# Tuning a minibinder against a cystatin domain-containing protein

The target is a cystatin domain-containing protein from Euteleosteomorpha.

Target sequence: MEVKMLLLLTALEVGRAAGRHHGLSMPGSPSNISRNDATLQQVVLNAAHSFNNQSNDAFLFKPSAIHRAQRQVVKGIRYIVDFQISRTVCHKRDHIKDLSKCDLQPSGRLHQTFQCHLELWVIPWKHQSEILELLCKP

Starting binder: PVSLEEVLKFFNPRQSKIIKKHMRILKEKGLDEFLKAVRAANIPEGLKENIIDIGEIFEEQAKNQ

Folding the sequences together gives this model.
Amino acid sequence: MEVKMLLLLTALEVGRAAGRHHGLSMPGSPSNISRNDATLQQVVLNAAHSFNNQSNDAFLFKPSAIHRAQRQVVKGIRYIVDFQISRTVCHKRDHIKDLSKCDLQPSGRLHQTFQCHLELWVIPWKHQSEILELLCKP
Amino acid sequence: PVSLEEVLKFFNPRQSKIIKKHMRILKEKGLDEFLKAVRAANIPEGLKENIIDIGEIFEEQAKNQ
């Protein structure tokens, strides 16, 4: 999952394969997907792991809501997801891998939520996935 | 190895039906007829490209078995 910065730079510099379509046009239209879609749940969970790997927080964060999710057939599959992550009671140093076992912090001083935008590109039949963008704001 | 069941999880029901149809053509009639059918289909180009990729991977997997 280390192509995010490289893809952003190369996409800006080369105009991508979609550059012949003015760089702004996308193959096909994104379509909405259910918040309960099994592939979507794994997608946001993996994004939360990426956030935790970059975070200096003492606690792990996990997905707490999905606001909007779209999937687009391109060369592969592109996910576009607006979701939130919230601080859990699990300490980062305990190296818990299954975030579903971590309860959210209750309302109060330790409660913290980030609003996140994710773009993910997957080619499942080639076992490839790349986070193109993960931006989280308090 | 990749299974069709796992691949179909990434597609909506209409797309999944189209993919299954062409994978059946691949299995029953071979790669040449599969490619002809996909290229002639009235479906979005992105889906065609993915179907061809998936079909070629399944052919490659069959050869390595």

All structures and binding outcomes here are predictions from modeled interfaces, not measurements.

## 1. K9W/F10Y

In the starting binder, our baseline, K9 grazes target T39 and R71. Binder F10 nestles among target T39, I77, Y79, V122 and P124, and makes a backbone hydrogen bond with R71.

The mutant's affinity is estimated to be far lower than the baseline's. W9 reaches target K4, T39 and Q42, while Y10 adds a backbone hydrogen bond with Y79 but leaves T39. Binder I57 also loses target W125, so the added bulk may shift the binder's seating.

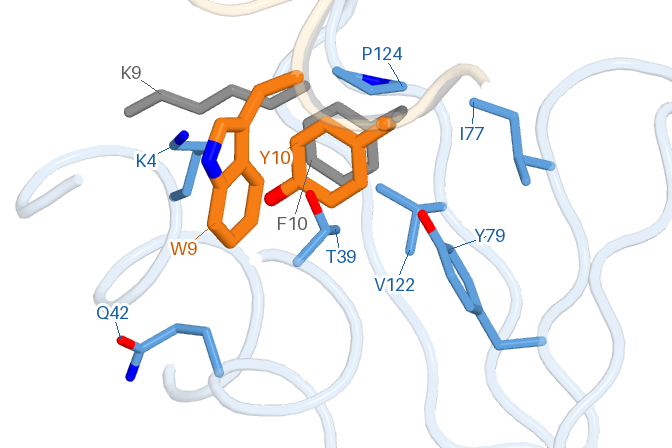
K9W/F10Y near target T39, Q42 and Y79, with the old binder laid onto the new pose, old side chains gray, new ones orange and target residues blue. Each close-up shows one of several predicted models, with close polar atoms joined by dashes; the text follows the consensus of the predictions, so the two can differ.

## 2. V7R/N12E

Binder V7 rests against target W125, and binder N12 just brushes target R71.

The modeling suggests that V7R/N12E greatly loosens binding. The mutant has no reliable pose, so there are no contacts to read. Arginine may be a poor replacement for a compact, greasy neighbor of tryptophan, though N12E could also be responsible.

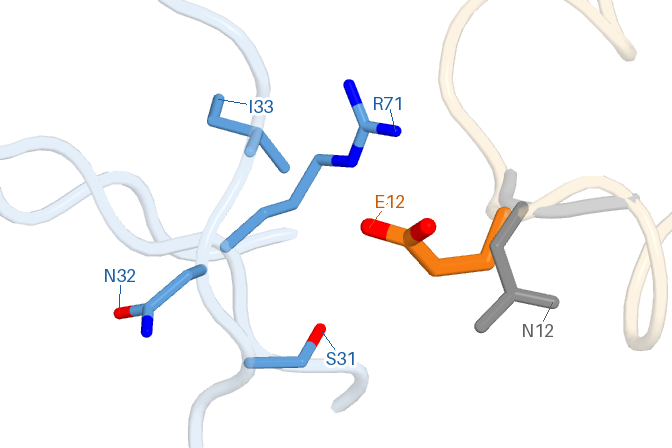
N12E near target I33 and R71, with the mutant laid onto the baseline's pose.

## 3. E49Q/D53E

Binder E49 lightly touches target K75, and binder D53 forms a salt bridge with target K126.

Neither the baseline nor this mutant is predicted to be the better binder, so the baseline stays. Q49 makes no lasting contact, but the longer E53 bridges to both target K75 and K126 and hydrogen-bonds to W125. Exposed charge pairs compete with water, which may be why they buy so little.

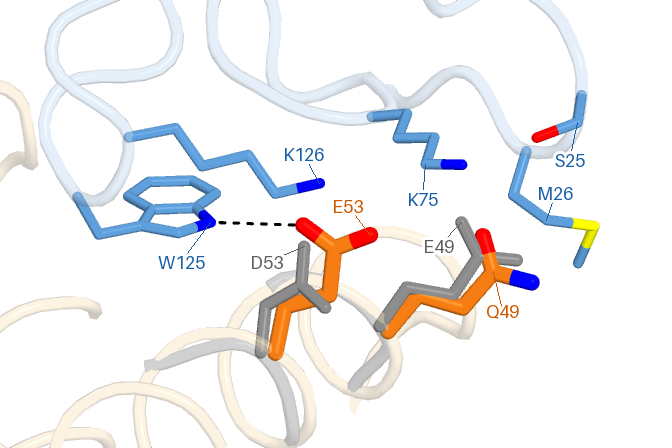
E49Q/D53E near target K75, W125 and K126.

## 4. E6D/K9P

Binder E6 has no persistent contact with the target, and binder K9 only skims target T39 and R71.

Affinity is estimated to be higher than the baseline's, making E6D/K9P the new baseline. D6 also lacks a steady contact, and P9 merely brushes target D37, T39 and R71, so contacts do not explain the gain. Proline might fix the backbone at the end of the first helix, or removing lysine might ease repulsion from R71.

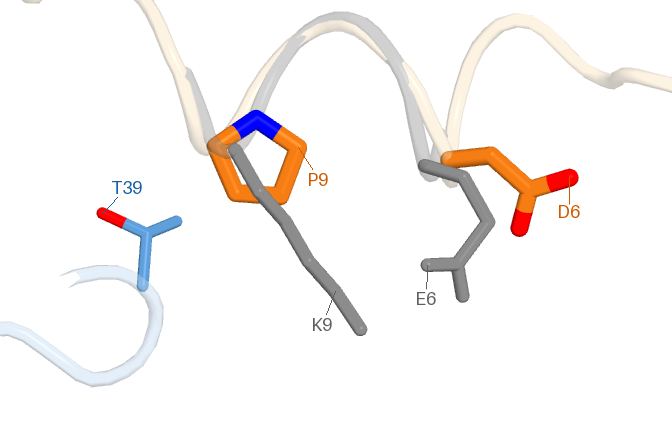
E6D/K9P near target T39.

## 5. F11Y/L47M/N50Y

Binder F11 lies against target V73, I77 and W125, and binder L47 grazes V73. Binder N50 hydrogen-bonds to the backbone of target V74 and G76 while touching W125.

The model suggests that this trio weakens binding sharply, and it finds no convincing pose. Tyrosine may be too large for the spot where asparagine meets the target's loop, but the three substitutions cannot be separated.

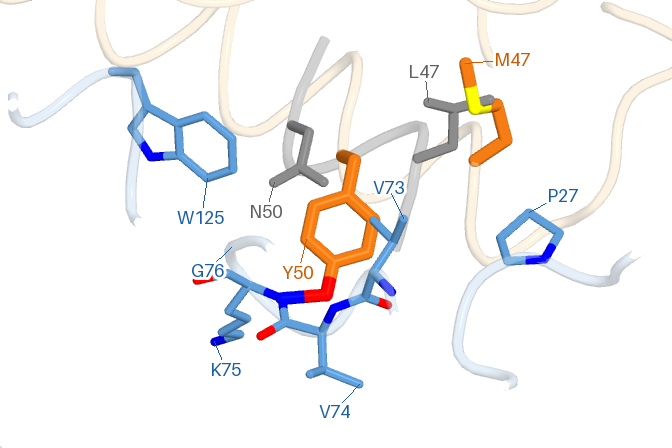
L47M and N50Y near target V73, V74, G76 and W125.

## 6. N50V/I54F

Binder N50 ties down the backbone of target V74 and G76, and both it and binder I54 lean on target W125.

Of the two designs, the baseline is predicted to bind far better. V50 and F54 both still touch W125, but valine's side chain cannot make asparagine's hydrogen bonds. That loss could be the cause, as could a rigid phenyl ring crowding the tryptophan.

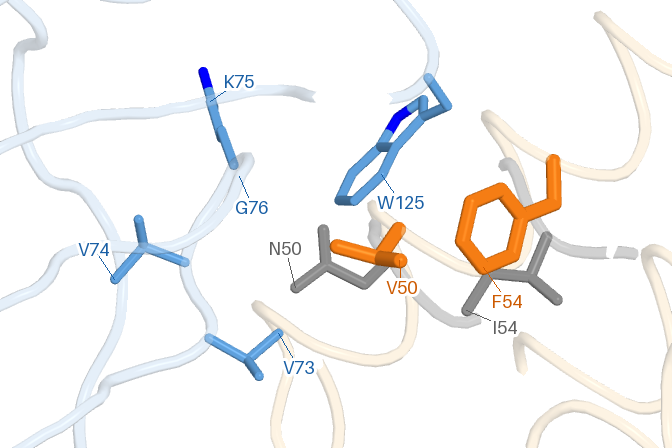
N50V/I54F near target V74, G76 and W125.

## 7. V7I/F10H

Binder V7 sits against target W125. Binder F10 contacts target T39, Y79 and P124, with a backbone hydrogen bond to R71.

This mutant's affinity is estimated to exceed the baseline's, so both substitutions carry forward. I7 stays on W125, and H10 keeps phenylalanine's contacts while adding a hydrogen bond to Y79. Binder P9 gains a backbone hydrogen bond with R71. A smaller ring with polar atoms plausibly suits this partly polar patch, though isoleucine may share the credit.

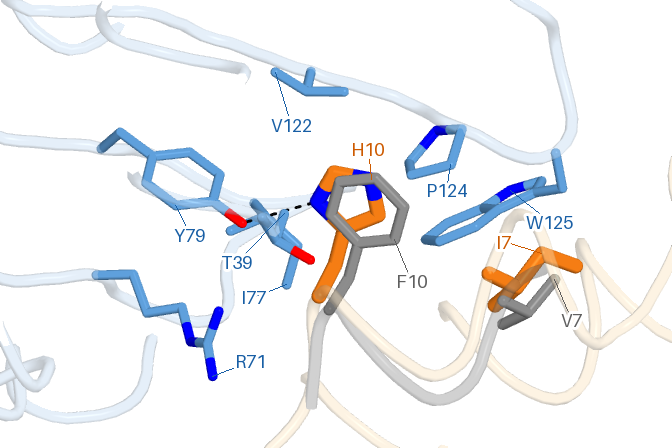
V7I/F10H near target T39, R71, Y79, P124 and W125.

## 8. P9Y/E45T

Binder P9 makes a backbone hydrogen bond with target R71, while binder E45 has no regular partner on the target.

The modeled complex points to much looser binding with P9Y/E45T. Y9 makes backbone hydrogen bonds with both target T39 and R71, and T45 has no steady contact, but binder H10 loses T39. As in mutant 1, a large aromatic at position 9 may push its neighbor out of place.

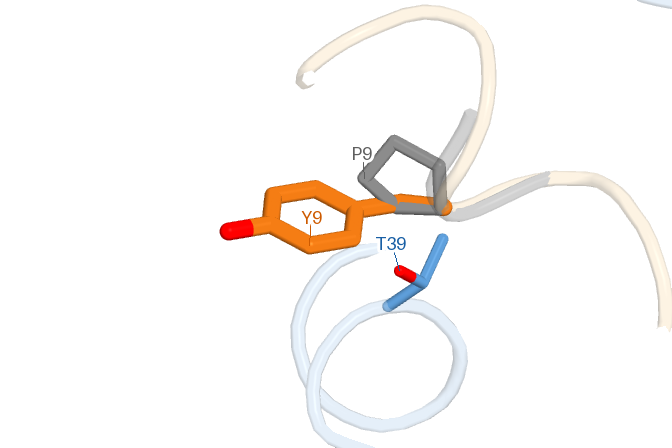
P9Y near target T39.

## 9. N50V/I54M

Binder N50 again supplies hydrogen bonds to the backbone of target V74 and G76, and it flanks target W125 along with binder I54.

Neither design comes out ahead in predicted binding, and the baseline is kept. V50 trades its hydrogen bonds for contact with target V73 and K75, and both new residues touch W125. Those bonds therefore appear replaceable. Although the baseline has changed since mutant 6, the comparison casts suspicion on F54: flexible methionine may fit where a ring does not.

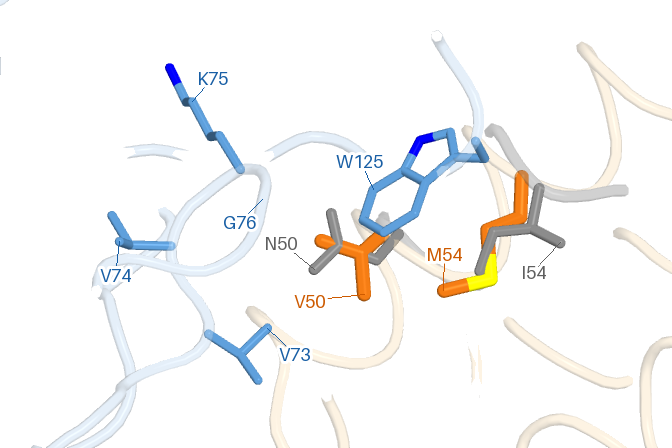
N50V/I54M near target V73, K75 and W125.

## 10. V2K/P9E

Binder V2 tucks against target W125 and H127, and binder P9 has its backbone hydrogen bond with target R71.

Estimated affinity falls below the baseline's. K2 contacts target P124 and H127 but leaves W125. E9 keeps the bond with R71, while binder H10 loses target T39. Giving up either valine's nonpolar contact or proline's rigidity could account for the drop.

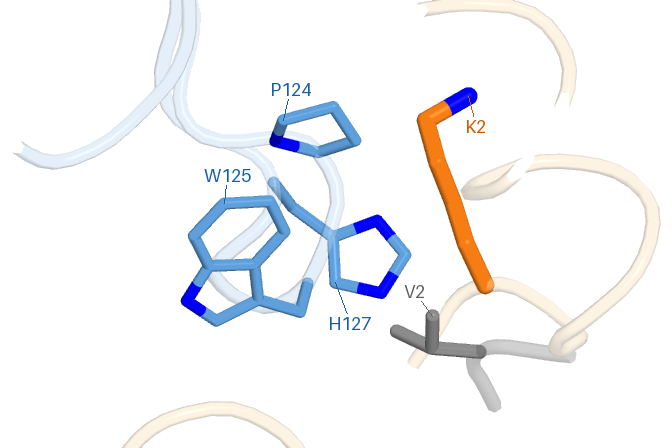
V2K near target P124, W125 and H127.

## 11. I7K/F11L/I54D

Binder I7, F11 and I54 all contact target W125, and F11 also covers target V73 and I77.

The model suggests a large loss of binding and cannot place the mutant with confidence. Two hydrophobic neighbors of W125 become charged and a third shrinks, which probably dismantles the greasy cradle around its ring.

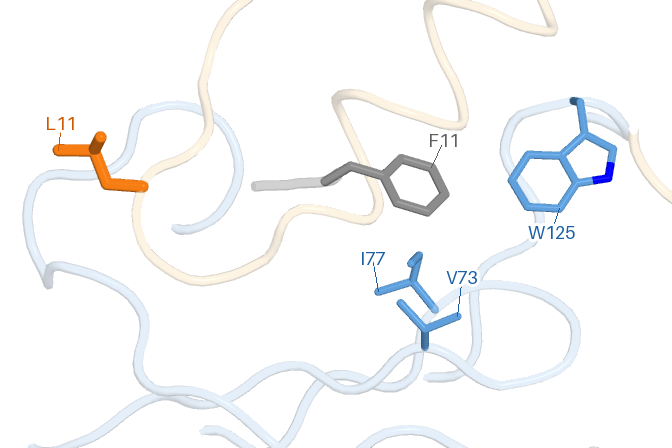
F11L near target V73, I77 and W125, with the mutant laid onto the baseline's pose.

## 12. V2W/F11Y

Binder V2 touches target W125 and H127, while binder F11 spans target V73, I77 and W125.

Between the two, the baseline is the better predicted binder. W2 lies along target W125, K126 and H127, hydrogen-bonding to H127 and the W125 backbone. Y11 keeps V73 and I77 but loses W125. The contacts give no clear culprit, though tryptophan may fit the edge of the site less comfortably than valine.

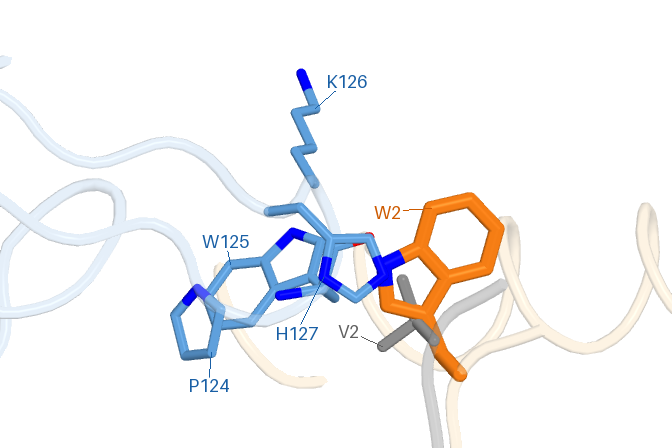
V2W near target W125, K126 and H127.

## 13. Q15E/I54M/I57V

Binder Q15 grazes target V73, binder I54 rests on target W125, and binder I57 skims W125 and K126.

The mutant's affinity is estimated to be close to that of the baseline, which remains in place. E15 still only grazes V73, M54 holds W125, and V57 settles against W125 and K126. As in mutant 9, methionine seems an acceptable hydrophobic stand-in at position 54.

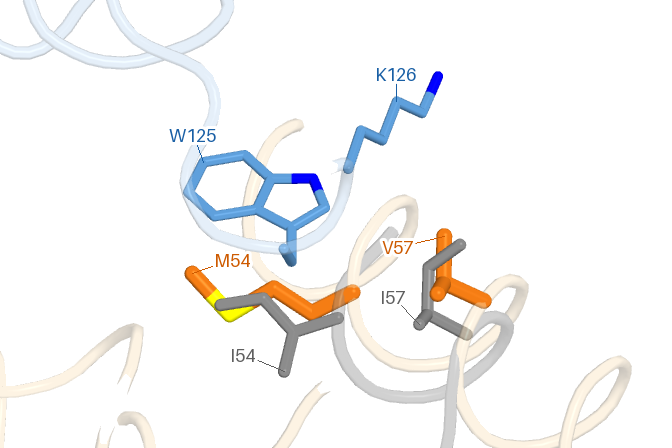
I54M and I57V near target W125 and K126.

## 14. Q15S/I57L

Both binder residues are peripheral, with Q15 just reaching target V73 and I57 just reaching target W125 and K126.

The modeled complex suggests that Q15S/I57L loosens binding. S15 has no lasting contact, while L57 presses on W125, and binder D53 gains a hydrogen bond to W125 and a salt bridge with K126. These contacts do not account for the decline. Serine's weaker preference for helices is one possibility, and leucine's different branching is another.

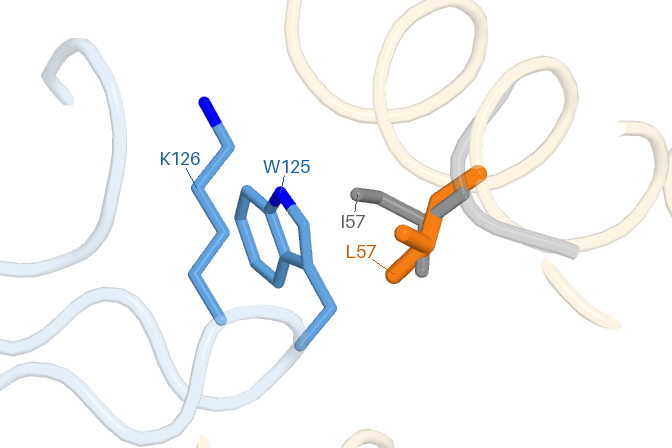
I57L near target W125 and K126.

## 15. V2H/E49I

Binder V2 sits against target W125 and H127, and binder E49 brushes target S25.

The baseline is predicted to be the better binder by a wide margin. Yet H2 makes the same contacts as W2 in mutant 12, hydrogen bonds included, and I49 meets S25. The contacts leave this unexplained. Position 2 may prefer valine, or removing an acid near target K75 may be costly, although mutant 3 tolerated that alongside D53E.

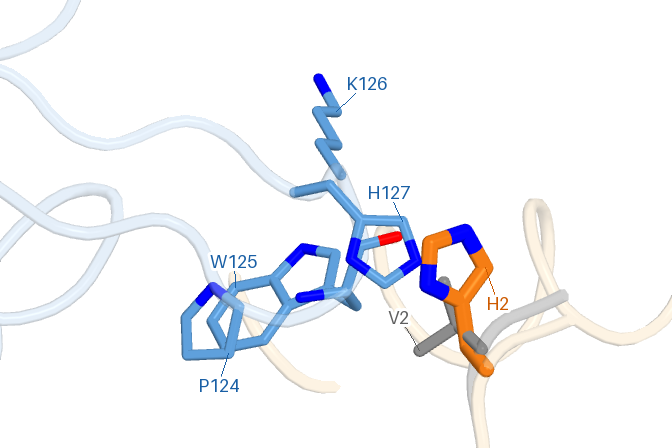
V2H near target W125, K126 and H127.

## 16. V2E/N50P/I57L

Binder V2, N50 and I57 surround target W125, with I57 touching only lightly. V2 also meets target H127, and N50 bonds to the backbone of target V74 and G76.

Affinity is estimated to be far below the baseline's. E2 hydrogen-bonds to H127 but abandons W125, while P50 and L57 contact W125. P50 loses asparagine's hydrogen bonds, and a proline within the fourth helix may also distort it.

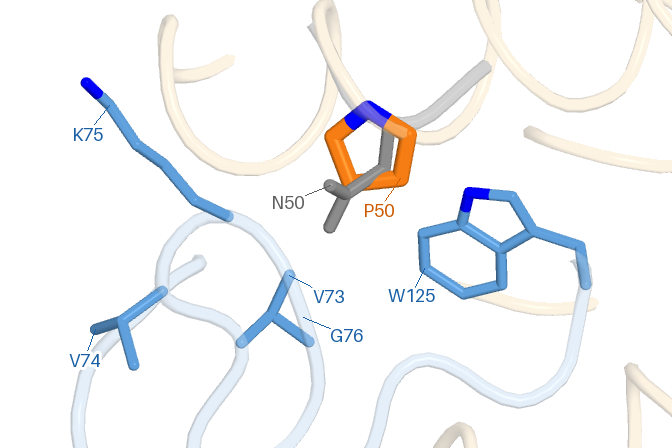
N50P near target V74, G76 and W125.

## 17. G46Y/N50G

Binder G46 lies just within reach of target M26, V73 and V74. One helical turn later, binder N50 engages target V74, G76 and W125.

The model suggests that G46Y/N50G weakens binding substantially. Y46 extends to target P27, G28 and V73, but G50 loses the hydrogen bonds and scarcely meets W125. Unlike valine, glycine offers no packing in exchange, and it may loosen the helix. Tyrosine's bulk could contribute too.

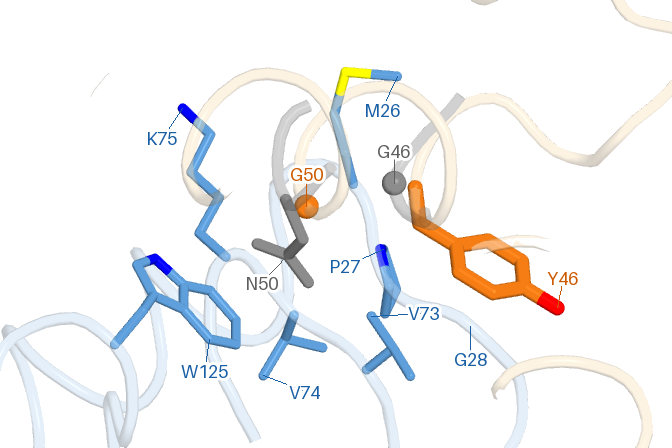
G46Y/N50G near target P27, G28, V73 and W125.

## 18. F11Y/E45V/G46A

Binder F11 contacts target V73, I77 and W125. Binder E45 has no steady contact, and binder G46 skims target M26, V73 and V74.

Of the two, the mutant is predicted to bind better, and it becomes the baseline. Y11 keeps V73 and I77 but releases W125, V45 stays clear of the target, and A46 now rests on V73. Binder D6 and I7 pick up target H127 and P124 respectively, though binder N50 loses its bond to G76.

Alanine's methyl group may fill a small gap while steadying the helix, but no mutant tests it alone. F11Y also appeared in mutants 5 and 12, so it is at least tolerable with the right partners.

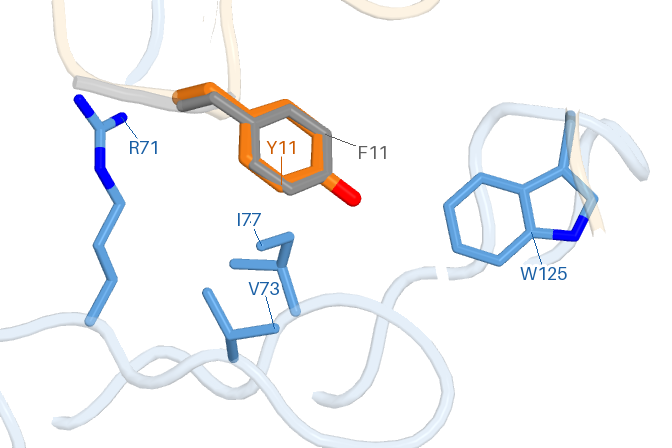
F11Y near target V73, I77 and W125.

## What this target wants

The best design overall is mutant 18, which carries E6D/V7I/K9P/F10H/F11Y/E45V/G46A and is predicted to bind far better than the starting binder.

Final binder: PVSLEDILPHYNPRQSKIIKKHMRILKEKGLDEFLKAVRAANIPVALKENIIDIGEIFEEQAKNQ

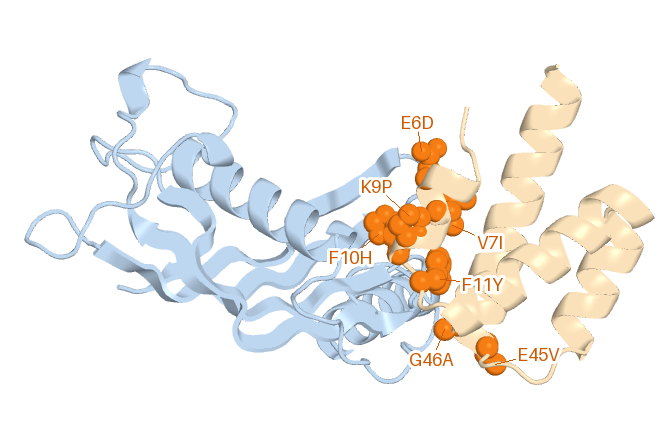
The final complex, with the target pale blue, the binder pale orange and side chains that differ from the start shown as orange spheres.

The predictions favor a cradle of modest hydrophobic side chains around target W125: valine at binder position 2, isoleucine at 7, and isoleucine or methionine at 54. Every mutant that put a charge or a ring at these positions fared worse, although each carried other substitutions too.

At target T39, R71 and Y79, they favor binder proline at 9 and histidine at 10, combining backbone hydrogen bonds with a small polar ring. Target V73 and I77 suit an aromatic at binder position 11, with alanine at 46 beside V73. Position 50 does well with asparagine bonding to the target's V74 backbone, and valine can stand in when paired with M54.

The predictions argue against large aromatics at binder position 9 and against glycine, proline or tyrosine at 50. They also give little reason to chase extra salt bridges from position 53, or extra hydrogen bonds at the expense of a snug fit around W125.